The target is an alpha-D-phosphohexomutase C-terminal domain-containing protein from Actinomycetota.

Target sequence: MTGELSVKMDPSDGVLAVDRLRSSPPETIAGRVVAKVEDFKDANLLRLWLDEVGGAGVRLQVRPSGTEPKVKLYGEAVDMETDTLQSLLSALAAIL

Starting minibinder sequence: GEVFKIGNLTIIKEGKDYSFKVYDNNKLVAVLVKEDGQYVFVFDDGIFDIDPNKPYSAKSSMADDLTDEEIEEYVKIAHDIIKLAEQ

All structures and effects on binding described here were computed, and none has been tested by experiment.

## Step 1: S19K+D64Y

With S19K+D64Y, predicted affinity decreased relative to the starting design, which remained the reference. Binder S19 had hydrogen-bonded to target D42, whereas lysine only rested against it. Binder Y64 lay against target E4 and Y74, removing a like-charge pairing with E4 but also a hydrogen bond to Y74. Binder V31 also lost contact with target A43. The lost hydrogen bonds may have outweighed the relief from repulsion.

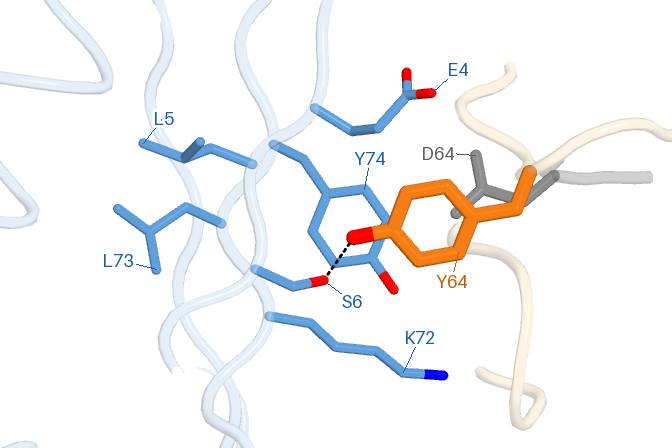
D64Y near target E4, K72 and Y74, with the old side chain gray, the new one orange and target residues blue. Here and below, any dashes link polar atoms that lie close in one sampled model; the text counts only contacts that most of the models share.

## Step 2: Q38R

Q38R scored below the reference. Binder Q38, on strand 5, had hydrogen-bonded to the oppositely charged target residues E38 and R47. Arginine formed a salt bridge with the first but brought positive charge close to the second, and binder V33 lost contact with target F40. A neutral amide, able to donate and accept hydrogen bonds, probably suited this mixed patch better.

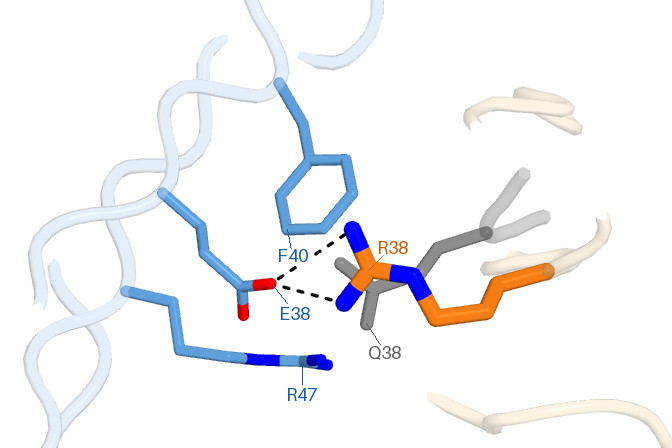
Q38R beside target E38, F40 and R47.

## Step 3: I47Y

I47Y was computed to be highly unfavorable. Binder I47, on strand 6, had nestled among target L45, Q61, R63 and Y74. The tyrosine variant could not be docked with confidence, so its contacts were unknown. A rigid aromatic ring may have been too bulky for that space.

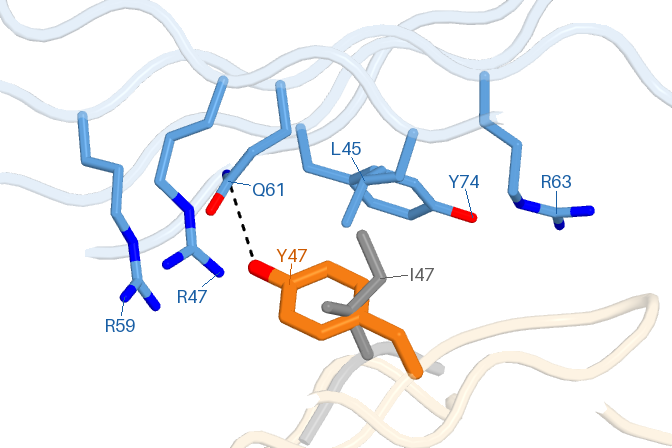
I47Y among target L45, Q61, R63 and Y74.

## Step 4: D44Q+I47T

Predicted affinity fell sharply with D44Q+I47T. Binder D44, in a loop, had hydrogen-bonded to target R63 and K72 through its backbone, and also to target G66 and T67. Threonine at binder position 47 offered less nonpolar surface than isoleucine. No reliable model of the complex emerged, and the loss could not be assigned to either mutation.

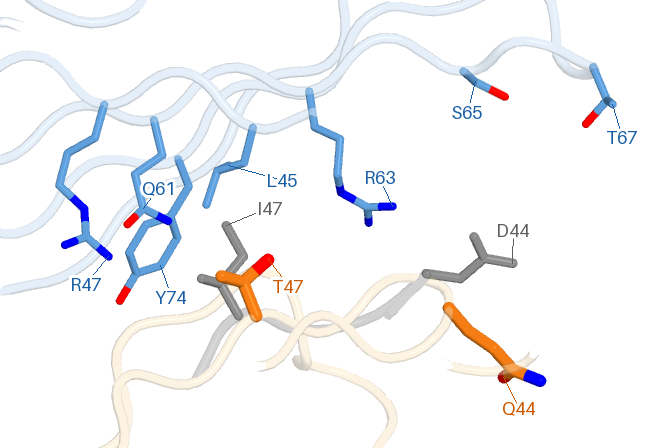
D44Q+I47T with target L45, Q61, R63, T67 and Y74.

## Step 5: Q38K+D49E

Q38K+D49E was expected to be a much weaker binder. In the reference, binder D49 formed salt bridges with target R47 and R59, and binder Q38 also bonded to R47. Lysine might have repelled that arginine, and the longer glutamate might have misplaced the negative charge, but the binding arrangement was too uncertain to check either idea.

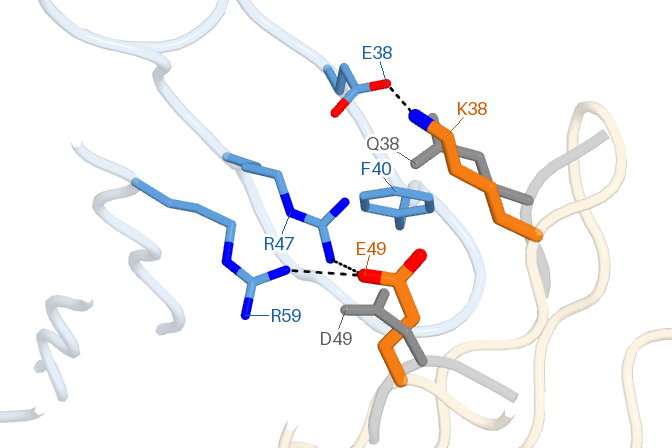
Q38K+D49E near target E38, F40, R47 and R59.

## Step 6: S19H+G46Q

S19H+G46Q scored far below the reference. The pair replaced the binder serine that bonded to target D42 and a strand 6 glycine with no stable target contact. Both side chains grew, and glycine can adopt backbone angles that other residues resist. Crowding or strain was therefore plausible, though the model gave no trustworthy placement of the binder.

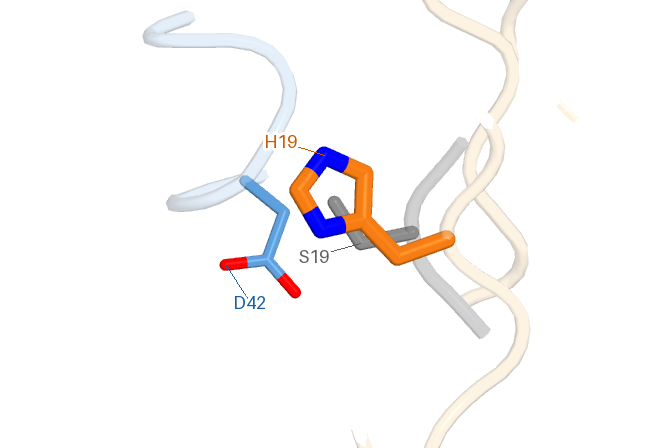
S19H next to target D42.

## Step 7: D44E

D44E left predicted affinity essentially unchanged and was not kept. Binder E44 retained the backbone hydrogen bonds to target R63 and K72 and the contact with T67, while bonding to S65 in place of G66. It gained a salt bridge with target K72 but approached the negative E68, so attraction and repulsion may have canceled.

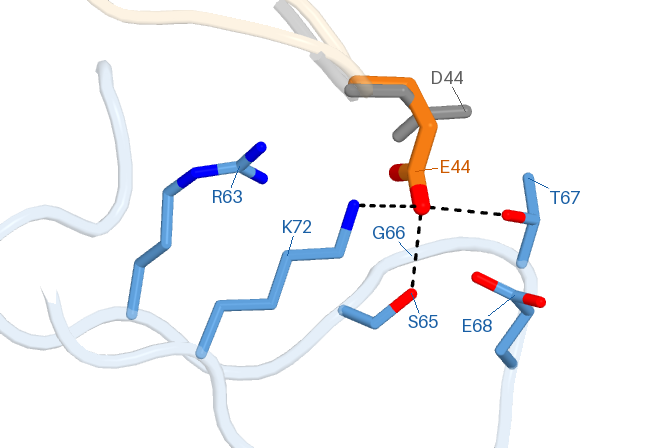
D44E with target R63, S65, G66, T67, E68 and K72.

## Step 8: F43V+A63Y

Predicted affinity increased with F43V+A63Y, and this design became the reference. Binder position 43 only grazed target R63 before and after, and binder Y63 just reached target E4, where alanine had made no lasting contact. In the binder's loop, D44 gained a hydrogen bond to target S65, while D45 came near the like-charged target E68. These small changes did not clearly explain the gain. Valine favors strands, so an indirect effect on backbone shape was possible.

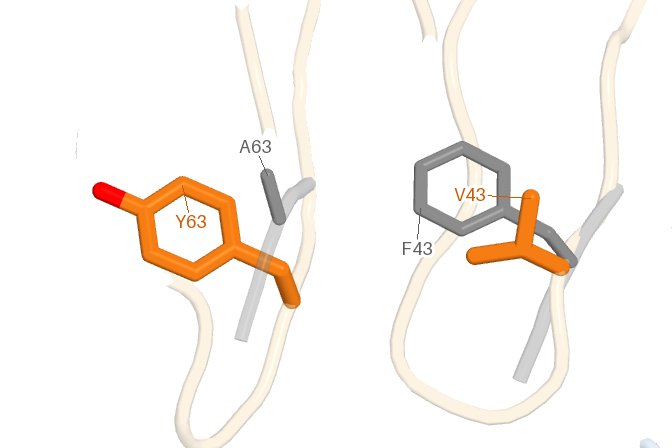
F43V+A63Y, with no target residue close enough to be drawn.

## Step 9: V42L+S60H

For V42L+S60H, predicted affinity was much lower. Binder L42 kept valine's contacts with target A43 and R63 and added L45, but binder H60 lost serine's hydrogen bonds to target R59 and E76. Although binder S61 gained a bond to target Q61, binder D44 let go of target R63 and S65. The extra nonpolar contact apparently could not make up for the polar ones lost.

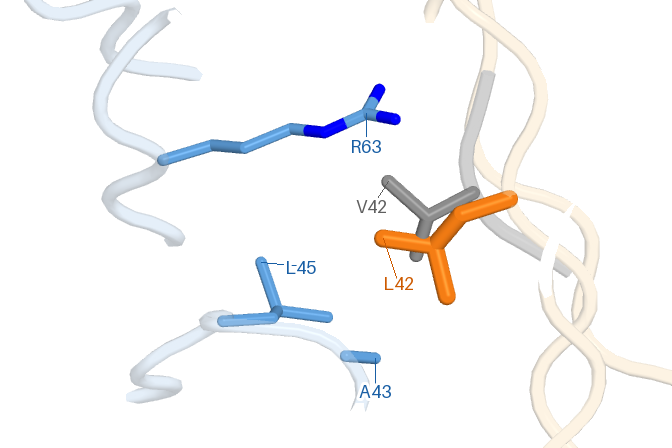
V42L against target A43, L45 and R63.

## Step 10: V40F+V43E

V40F+V43E was computed to be strongly unfavorable. Binder F40 touched target F40, as valine had, and also reached target L45. Binder E43 still only brushed target R63. However, binder V33 separated from target D42 and A43, binder Q38 lost its bond to target E38, and binder D49 approached the like-charged target E76. Binder M62 did gain contact with target T2, but the larger ring may have pushed its neighbors out of position.

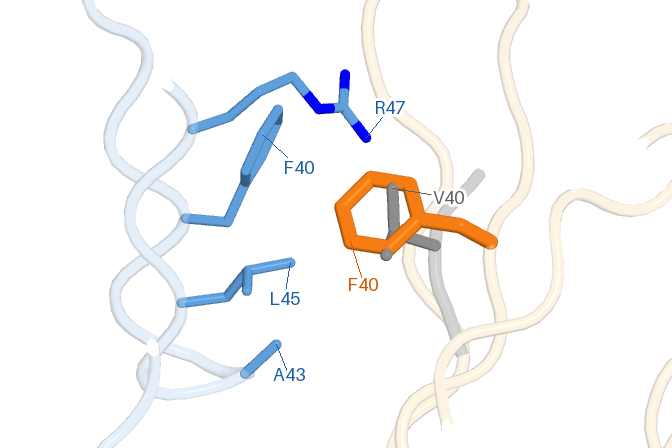
V40F near target F40, A43, L45 and R47.

## Step 11: I47Q+M62Y

I47Q+M62Y scored level with the reference and was set aside. Binder Q47 still lay against target L45 and Y74, losing contact with Q61 but hydrogen-bonding to R63. Binder M62 had covered target Y74, G75 and E76; tyrosine left G75, reached T2 and Q61, and bonded to R59 and E76. Meanwhile, binder D44 lost its salt bridge to target R63, and binder S60 its bond to target R59. The new bonds may simply have replaced old ones.

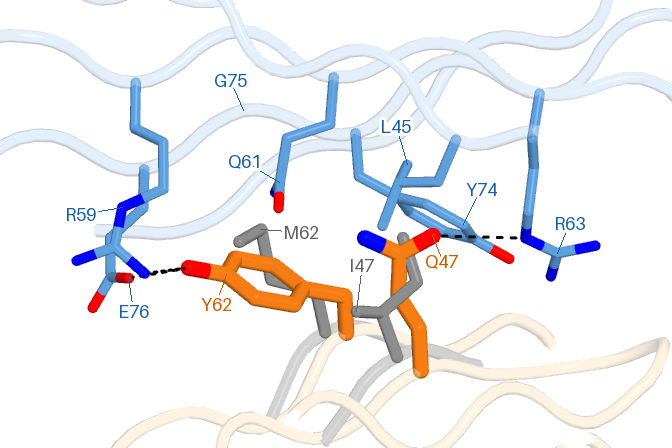
I47Q+M62Y with target L45, R59, Q61, R63, Y74 and E76.

## Step 12: Q38E+S60D

Predicted affinity decreased steeply with Q38E+S60D. Binder E38 formed a salt bridge with target R47 but faced the like charge of target E38, mirroring the conflict in step 2. Binder D60 gave up serine's bonds to target R59 and E76 and sat near the negative E76. Binder D64 also lost its bond to target Y74. Both mutations put an acid beside a target acid, a likely source of the penalty.

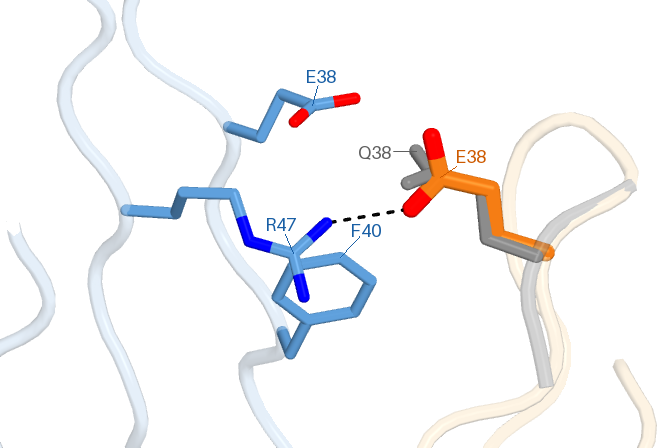
Q38E beside target E38, F40 and R47.

## Step 13: V43I+D44F

V43I+D44F was expected to be a weaker binder. Binder I43 gained a backbone hydrogen bond to target R63. Binder F44 kept its backbone bonds and leaned on target E68, but lacked aspartate's salt bridges to R63 and K72 and its bonds to S65 and T67. Binder D45 and D64 also lost polar contacts with target K72 and Y74, respectively. A nonpolar ring seemed a poor match for these polar surroundings.

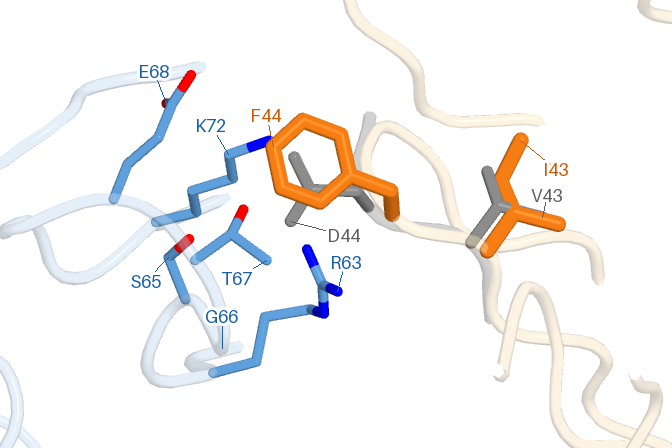
V43I+D44F near target R63, S65, T67, E68 and K72.

## Step 14: E35K

E35K was computed to be favorable and was carried forward into the reference. On binder strand 4, glutamate had rested against target F40. Lysine preserved that contact and added a hydrogen bond to the backbone of target D39. Its amine can donate to a backbone carbonyl, as a carboxylate cannot, and positive charge probably also suited the acidic target stretch of E38, D39 and D42.

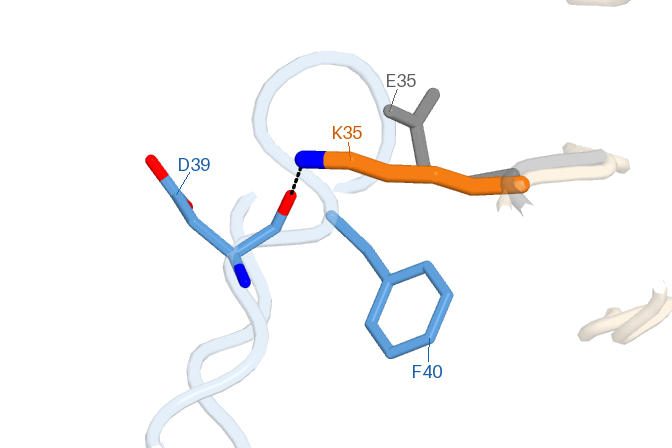
E35K alongside target D39 and F40.

## Step 15: D44E+G46N

Predicted affinity was lower for D44E+G46N. Of aspartate's contacts, binder E44 retained only the backbone bond to target R63, and binder N46 lost glycine's slight touch on target Y74. Binder D45 traded its salt bridge with target K72 for simple packing and a backbone bond to Y74, while binder S60 lost its bonds to target R59 and E76. Since D44E alone had been neutral, suspicion fell on replacing the glycine, although the reference had changed since that test.

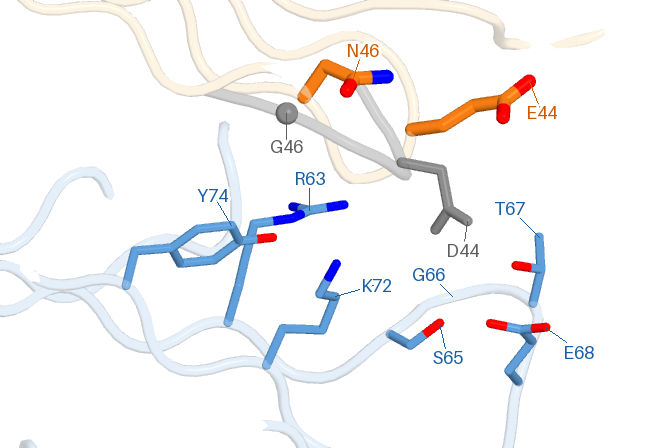
D44E+G46N with target R63, T67, E68, K72 and Y74.

## Step 16: I47N+S60Y

I47N+S60Y scored far below the reference. Binder N47 hydrogen-bonded to target Q61 but gave up isoleucine's packing against L45, Q61, R63 and Y74. Binder Y60 lay against target R59 without serine's bonds to R59 and E76. Binder V43 gained a backbone bond to target R63, yet each mutated site had lost its original role, and either could have driven the decline.

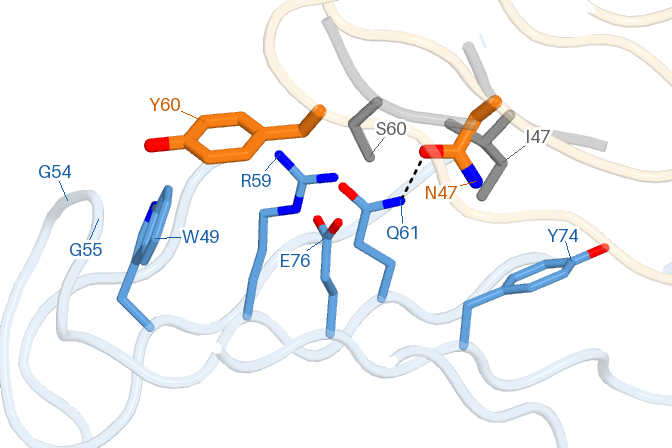
I47N+S60Y near target R59, Q61, Y74 and E76.

## Step 17: D17S+V42A

D17S+V42A made little difference to predicted affinity, so the reference stood. In a binder loop, S17 replaced a like-charge pairing with target D42 by a hydrogen bond. The smaller binder A42 still touched target R63 but no longer reached A43. The backbone bond to target R63 shifted from binder D44 to V43, and binder I47 lost contact with that arginine. Better electrostatics may have been offset by looser packing.

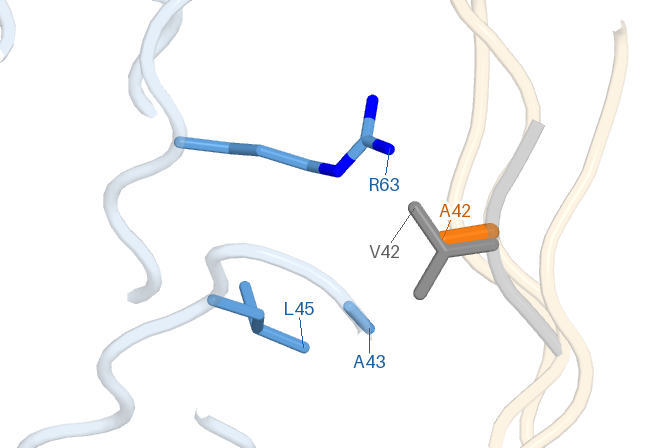
V42A near target A43, L45 and R63.

## Step 18: I47E+S61A

I47E+S61A scored above the reference and replaced it. Binder E47 kept isoleucine's packing against target L45, R63 and Y74, while hydrogen-bonding to Q61 and forming a salt bridge with R63. Binder A61 skimmed target T2, where serine had made no consistent contact. Binder V43 and D45 gained backbone bonds to target R63 and Y74, respectively, though binder D44 lost its bond to target S65. Glutamate plausibly combined enough length for packing with a complementary charge, but it was never tested without S61A.

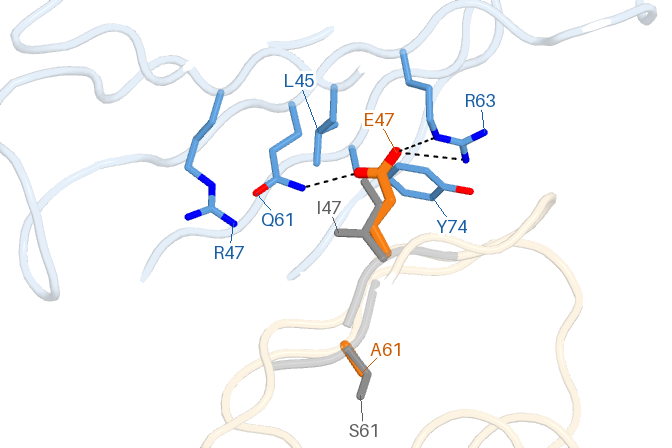
I47E+S61A with target L45, R47, Q61, R63 and Y74.

## What the predictions favor

The best design came from step 18 and carried E35K+F43V+I47E+S61A+A63Y. Its interface was modeled with confidence, and its predicted affinity was far higher than that of the starting design.

Final sequence: GEVFKIGNLTIIKEGKDYSFKVYDNNKLVAVLVKKDGQYVFVVDDGEFDIDPNKPYSAKSAMYDDLTDEEIEEYVKIAHDIIKLAEQ

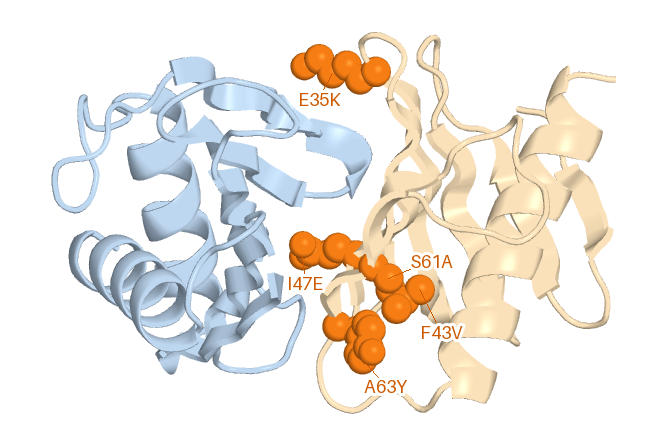
The final complex, with the target pale blue, the binder pale orange and side chains that differ from the start as orange spheres.

The predictions favor compact nonpolar side chains over target F40 and A43, supplied by binder V31, V33, V40 and V42. Beside them, lysine at binder position 35 can rest on target F40 and bond to the backbone of D39. It was the only mutation shown to be favorable on its own.

Near target R63, the models favor a binder residue at position 47 that packs against target L45 and Y74. Isoleucine, glutamine and glutamate all did so, and glutamate added a salt bridge. The binder's stretch from V43 to D45 supplies backbone bonds to target R63, K72 and Y74, with acidic side chains at positions 44 and 45 near K72. Binder D49 pairs with target R47 and R59, and binder M62 covers target Y74 to E76.

Where the target presents opposite charges together, neutral hydrogen-bonding residues appear to fit best: binder Q38 for target E38 and R47, and binder S60 for target R59 and E76. Serine at binder position 19 also offers a hydrogen bond to target D42.

The predictions argue against charge at binder position 38 and tyrosine at 47. Less certainly, because these were tested only in pairs, they also discourage short polar residues at binder position 47, larger side chains at 19, 40 and 42, an aromatic ring at 44, and replacing G46 or S60.